# Side-chain swaps in a minibinder against a chytrid glutaredoxin domain

Target, a glutaredoxin domain-containing protein from Chytridiomycota incertae sedis: MASAEVQKIVKDLINSNKVVVFSKSYCPYCKATKQLLTSLKIQFALLELDQVSNGSSIQDYIEELTGQRTVPNTFINGKSIGGNDKLQALNSSGQLTKLLQD

Starting minibinder, 83 residues: SKEERVEARFQLRAVRAPARLGVTGVNVSALFRILAKALKTKMPVGEFRRALQKLLPGKPRAVNAIVRAYKRSLREVAEIERQ

Backbone model:
């Protein structure tokens, strides 16, 4: 069970930022996700779970919320889109641009 | 631990302050690394502020709010040390 503080941190991040990426700095799929968003000039909040002391607790809570433990896990408008493959597919289909034009 | 809870509360306050002020696109991992280093080393407030200014250029209200959160966290650490 994630602590009250961890739950609040995650909820506040995903609800206060249009795009949030939960990532690990050494993961190639995470790099691909960050590169795609940067190339599209999309601002995003970024949390590198391997670089913060409570990263595993945050990851546990994200898994509880989404059913996905793996990184990257991208949230748009407070909802998990999933990993890099899903984000790339949304971009290729033109749906990512539409999702960001709320 | 009590120290881990202090750090988590600091993290929460540091995430909420920019959000309340409409600041977006924050590098949260860089922020959290600065918070952890600051608590571990009891970083002087001026040094902490300068590190935040680099992370959040042109956002003095957000920097000020996070500095206030740091001072609060230092008091929480001092309280633990008295126990």

The site on the target combines a helical face (E5, K8, I9, D12, L13, S16), a strand (A45 to E48) and nearby residues including N17, Q43 and Q51 to N54. Binder helix 1 lies against the helical face and reaches target S53 and N54. The following loop and the start of binder helix 2 make backbone hydrogen bonds to target L46, and helix 2 continues toward target V52 and Q51.

All structures and changes in binding described here come from computation, not experiment. Each step makes one swap in the binder and is compared with the reference, the best design up to that point.

## Binder helices 2 and 3

The first step swaps E to R at position 47, in helix 3, where the glutamate has no lasting contact with the target. The swap is computed to be neutral, and the starting design remains the reference. The arginine also stays clear of the target, which probably explains why reversing the charge matters so little.

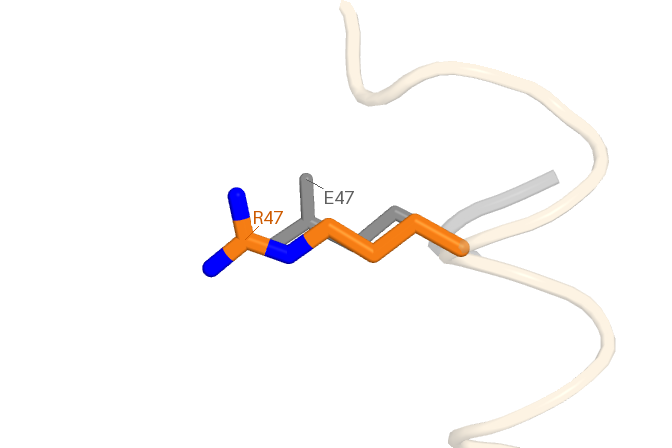
E to R at binder position 47, with the old side chain gray and the new one orange; target residues, blue in these close-ups, are too distant to appear here. Only one of the repeated predictions is pictured each time, with dashes for its possible hydrogen bonds; the text goes by what most predictions agree on, which may be fewer bonds.

Next comes A to R at position 30, a helix 2 residue that does not engage the target. Predicted stability is essentially unchanged, and the swap is not kept. The longer side chain finds no partner, suggesting that this position faces away from the site.

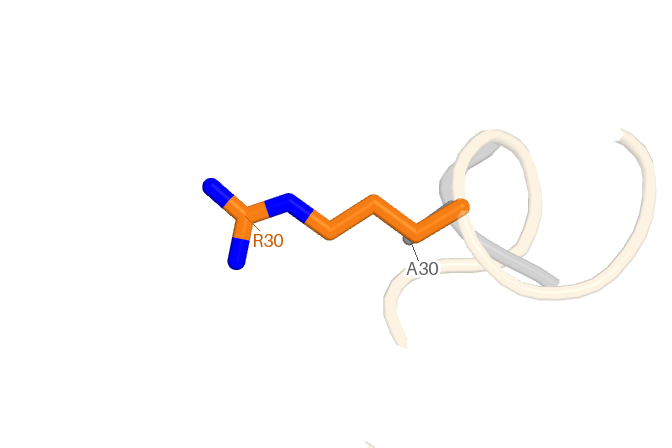
A to R at binder position 30, with no target residue near enough to draw.

Binder F32 rests against target I9, L47 and V52, a nonpolar patch that bridges the helical face and the strand. Swapping F to L at position 32 is predicted to destabilize the complex, so F32 stays. The variant cannot be placed reliably on the target, leaving its contacts unknown. Leucine is hydrophobic too, but it may lack the reach and flat surface needed to cover this patch.

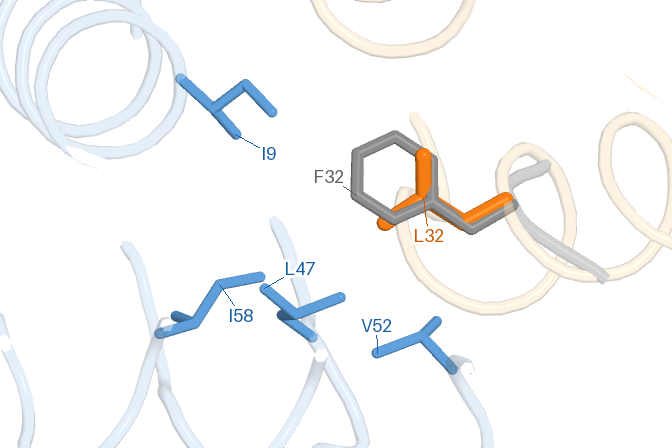
F to L at binder position 32, with target I9, L47, V52 and I58.

In helix 3, the next step swaps L to F at position 55, where the leucine makes no steady contact with the target. This is computed to be strongly favorable, and the variant becomes the reference. F55 does not engage the target either, but the interface shifts. Binder V28 gains side-chain contact with target L46, binder S29 loses its backbone hydrogen bond to L46, and binder F32 loses contact with target L47. These changes do not clearly explain the gain, though the larger ring may adjust how the binder's own helices fit together.

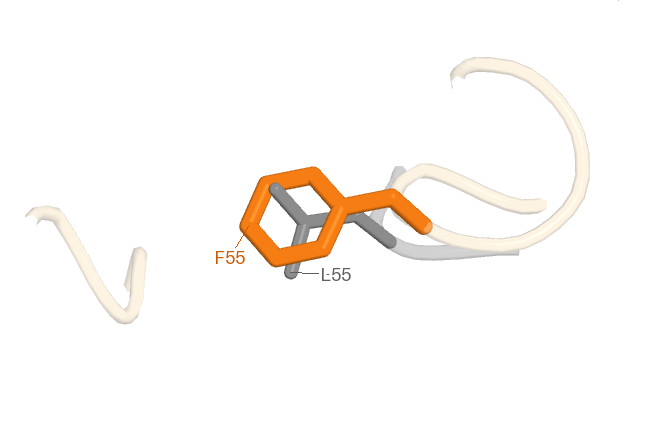
L to F at binder position 55, with no target residue in drawing range.

## Contacts with target E5, Q51 and S53

Binder A8, in helix 1, sets its methyl group against target E5. The swap A to G at position 8 is computed to be highly unfavorable and is dropped. Glycine only grazes target E5 and I9. Removing the methyl probably loosens a close fit, and glycine's flexibility may also weaken the helix.

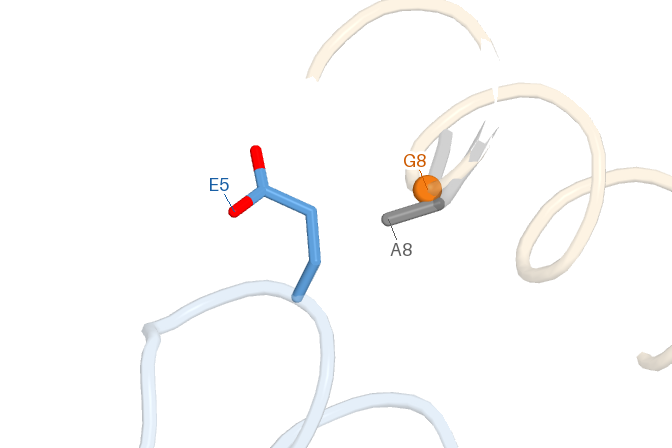
A to G at binder position 8, beside target E5.

The same alanine and its E5 contact are then tested with A to W at position 8. A large destabilization of the complex is predicted, and A8 is retained. Tryptophan touches more of the target, lying against S3, E5 and N54, but its bulk may crowd these polar residues. Together with the glycine result, this suggests a space suited to a small, helix-forming side chain.

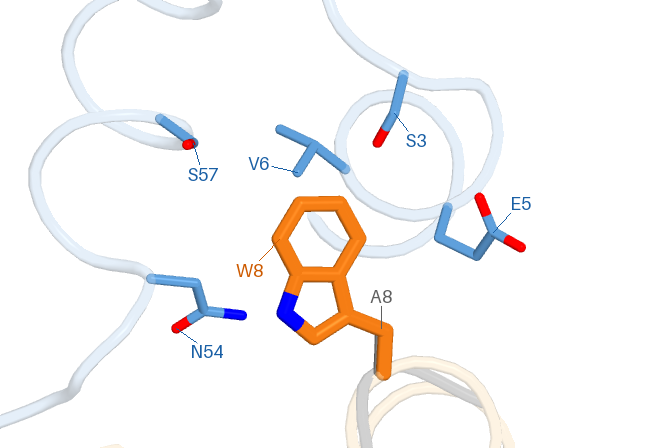
A to W at binder position 8, among target S3, E5, V6, N54 and S57.

In helix 2, binder R33 lies along target Q51 and hydrogen-bonds to it. Swapping R to E at position 33 is computed to be unfavorable, and the reference is unchanged. The shorter glutamate loses the hydrogen bond and only brushes Q51. Its negative charge may also be poorly suited to a region near target E48.

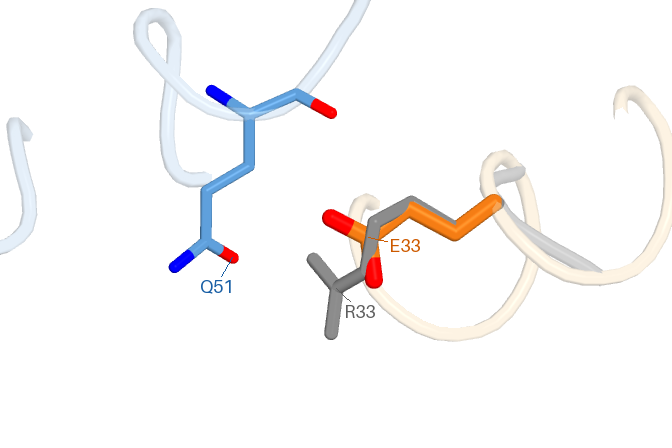
R to E at binder position 33, next to target Q51.

Binder E7, which hydrogen-bonds to target S53 in the starting design, touches it only lightly in the current reference. The swap E to W at position 7 is predicted to destabilize the complex severely and is discarded. No dependable bound arrangement emerges. So light a contact does not account for the size of the loss, although a large aromatic group may be ill suited to this polar edge.

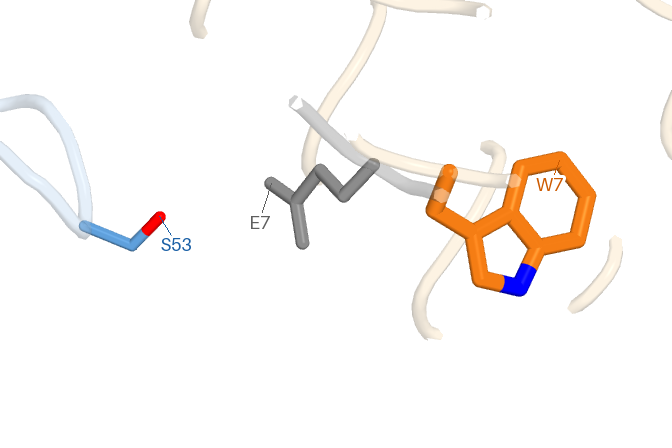
E to W at binder position 7, near target S53.

## Contacts with target I9, V52 and N54

Binder F32 now lies against target I9 and V52. With F to V at position 32, the computed effect is strongly unfavorable, so the phenylalanine stays. The variant's position on the target is uncertain. Valine is shorter still than leucine and less suited to a helix, and it would probably leave much of the nonpolar patch uncovered.

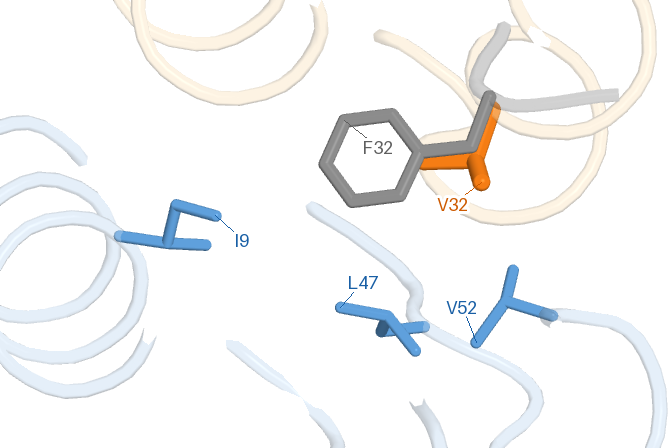
F to V at binder position 32, with the variant overlaid on the earlier design's pose beside target I9, L47 and V52.

Binder Q11 forms a hydrogen bond from helix 1 to target N54. The swap Q to M at position 11 is predicted to be heavily destabilizing and is not adopted. The modelling yields no reliable placement for this variant. Methionine has roughly the length of glutamine but no amide, so loss of the hydrogen bond is a plausible cause.

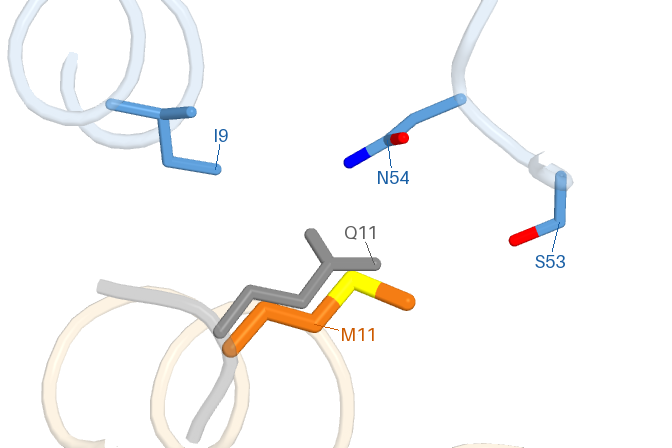
Q to M at binder position 11, with target I9, S53 and N54.

The next step alters the same partner of target N54, swapping Q to N at position 11. It too is computed to be very unfavorable, and Q11 remains. Again the binding arrangement is unresolved. Asparagine keeps the amide but is one methylene shorter, so the pair of results suggests that this position needs both the polar group and the reach to deliver it.

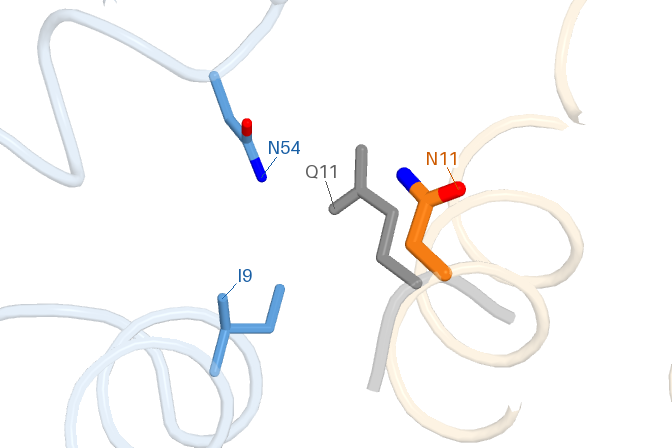
Q to N at binder position 11, with target I9 and N54.

F to Y at position 32 adds a hydroxyl to the ring that contacts target I9 and V52. The complex is predicted to be greatly destabilized, and the swap is rejected. No trustworthy placement is obtained. The hydroxyl may be too bulky or too polar for this patch, which would mean that an aromatic ring alone is not enough.

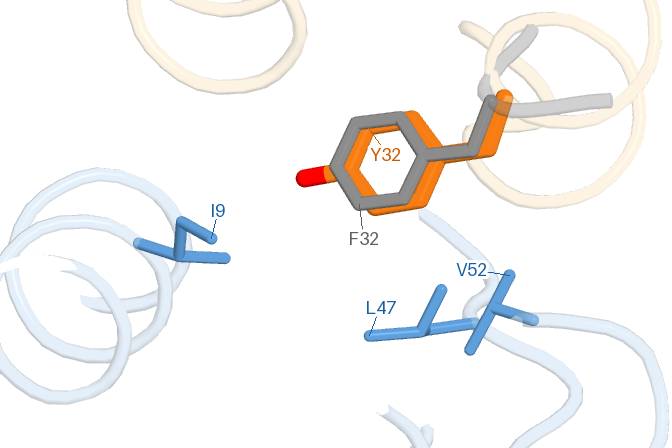
F to Y at binder position 32, facing target I9, L47 and V52.

## Binder helix 3 and the edge near target S16

Binder Q53, in helix 3, has no persistent contact with the target. Swapping Q to E at position 53 is computed to be favorable, and the new reference carries both F55 and E53. The glutamate makes no steady target contact either, so the interface offers no explanation. One possibility is that it steadies its own helix by pairing with nearby binder R49 or R50.

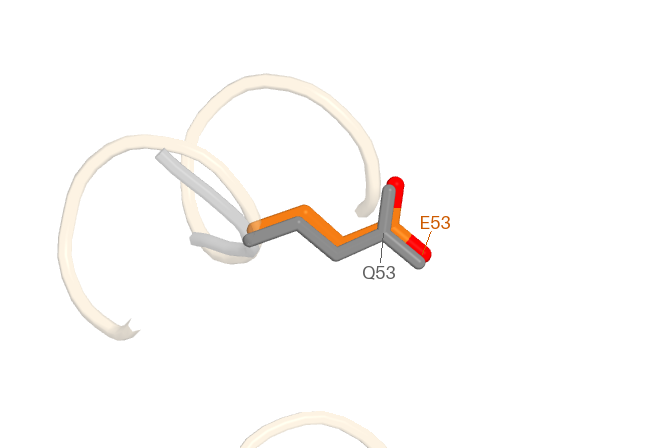
Q to E at binder position 53, with no target residue close enough to show.

Late in helix 1, binder A19 makes only glancing contact with target S16. The swap A to L at position 19 is predicted to destabilize the complex substantially and is not carried forward. Leucine presses against target D12 and S16, and binder E7 regains its hydrogen bond to target S53. The added contacts evidently do not compensate, perhaps because a bulky nonpolar group shields the charged D12 from water.

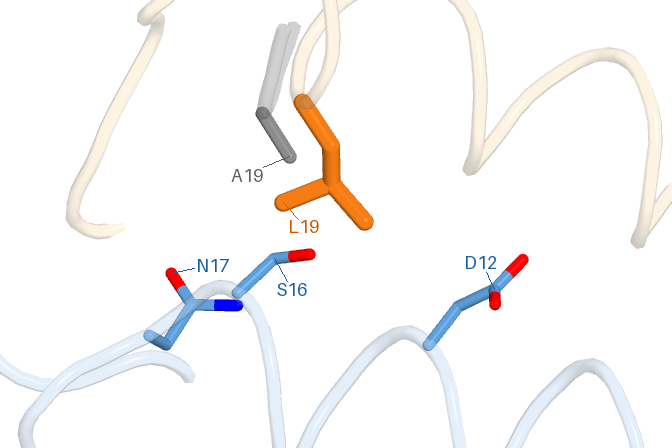
A to L at binder position 19, with target D12, S16 and N17.

## The target's nonpolar surface and its borders

F to L at position 32 is now applied to the reference containing F55 and E53, in which the phenylalanine contacts target I9 and V52. The computed result is strongly unfavorable, and F32 is kept. As before, the variant has no well-defined position on the target. The apparent need for phenylalanine's size and shape thus persists after the changes in helix 3.

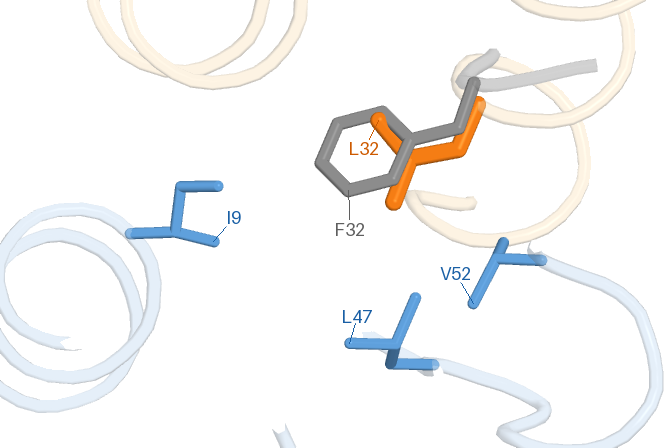
F to L at binder position 32, with target I9, L47 and V52.

The following step swaps E to I at position 7, where the glutamate still only skims target S53. A large loss of stability is predicted, so the reference stands. The bound arrangement cannot be established, and contacts again leave the result unexplained. Both replacements tried here are hydrophobic and remove a negative charge, which may matter for solvation or for pairing with basic residues in the binder.

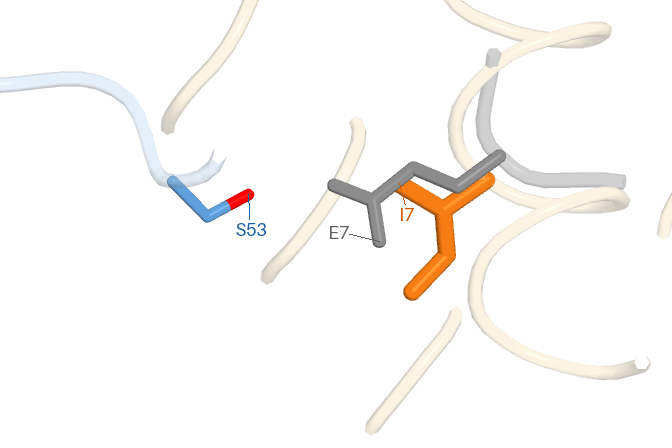
E to I at binder position 7, near target S53.

Binder V15 sits against target L13 in a hydrophobic contact. Swapping V to Q at position 15 is computed to be highly unfavorable, and the valine is retained. Glutamine still lies against L13, so the contact survives while its chemistry changes. Placing an amide against a leucine probably costs hydration without supplying a hydrogen bond in return.

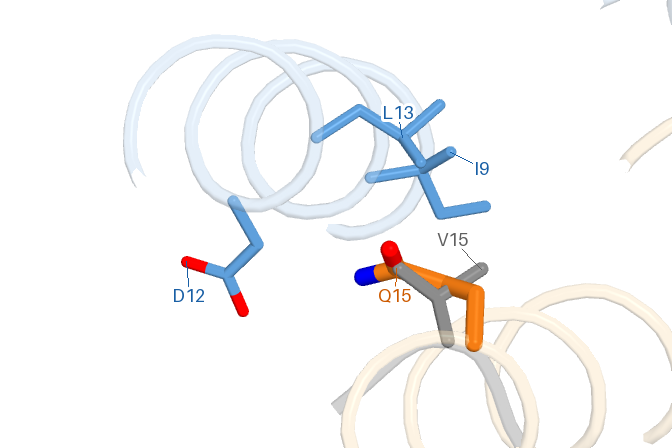
V to Q at binder position 15, with target I9, D12 and L13.

V to A at position 15 shortens the same side chain facing target L13. This is predicted to destabilize the complex sharply and is also set aside. Alanine hardly reaches L13, and a new contact between binder T24 and target Q43 does not make up the loss. The two swaps suggest that position 15 needs both nonpolar character and enough volume to cover L13.

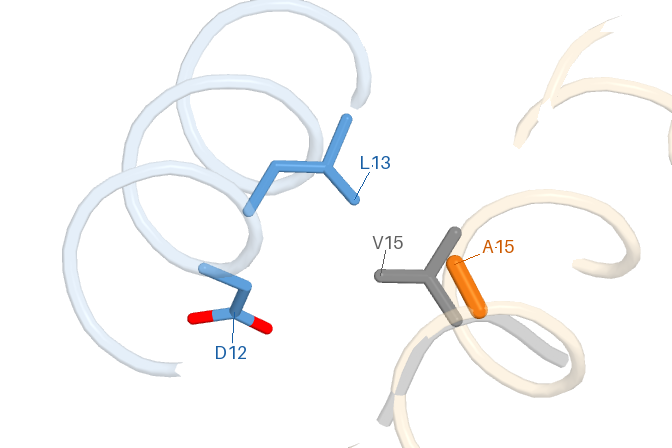
V to A at binder position 15, with target D12 and L13.

Binder P18 lies within helix 1 and has no stable contact with the target. The swap P to L at position 18 is computed to be strongly favorable, and it enters the reference. Leucine also stays off the target, but contacts change along the helix. Binder E7 hydrogen-bonds to target S53, and binder L12 gains contact with target E5. Binder R16 no longer lies snugly against target D12, though it keeps the salt bridge, and it approaches the like charge of target K8. Proline cannot donate a backbone hydrogen bond, so replacing it probably makes the helix more regular and seats it better overall.

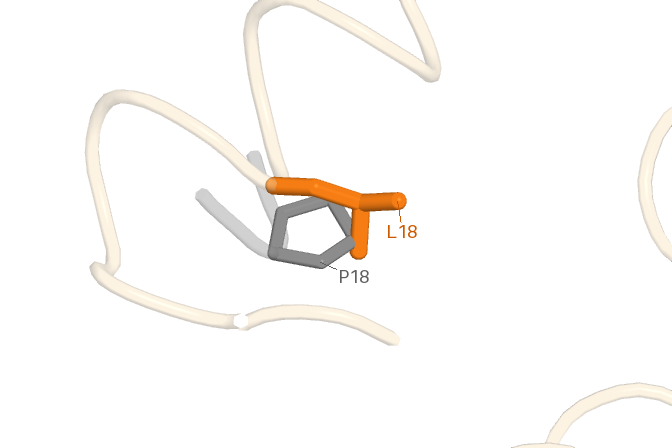
P to L at binder position 18, with no target residue near enough to draw.

## The resulting design and what the target favors

The best design combines P to L at position 18, Q to E at position 53 and L to F at position 55. Its complex is predicted to be far more stable than the starting one, and its interface is modelled with confidence.

Final sequence: SKEERVEARFQLRAVRALARLGVTGVNVSALFRILAKALKTKMPVGEFRRALEKFLPGKPRAVNAIVRAYKRSLREVAEIERQ

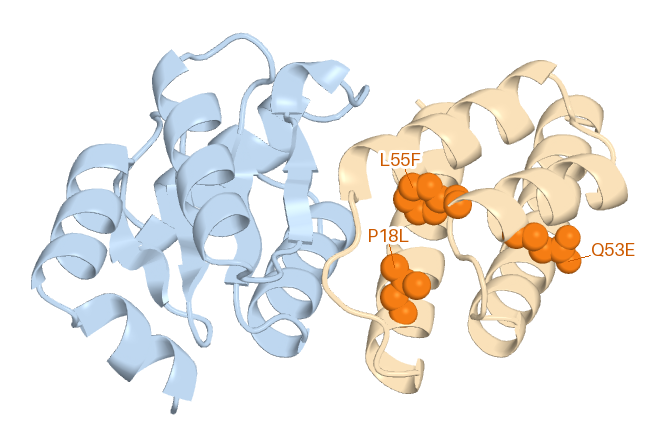
The whole final complex, with the target pale blue, the binder pale orange and the side chains that differ from the start as orange spheres.

The predictions favor a closely fitted nonpolar center. Binder position 32 needs phenylalanine over target I9 and V52, in preference to leucine, valine or tyrosine. Position 15 needs a nonpolar side chain with valine's bulk against target L13. Binder L12 and V28 complete this center, while the backbones of binder V26 and V28 hydrogen-bond to target L46, although none of these positions is varied here.

Around the center, the predictions favor glutamine at binder position 11 for target N54, glutamate at 7 near target S53, and arginine over glutamate at 33 beside target Q51. Alanine suits the close approaches at positions 8 and 19. The changes to avoid are bulky hydrophobic groups on this polar rim, glycine at 8, and smaller or more polar side chains in the center.

Every predicted gain comes from a position with no steady target contact. For this binder, the predictions favor keeping the contact residues and refining the helices that present them, with leucine in place of proline at 18, glutamate at 53 and phenylalanine at 55.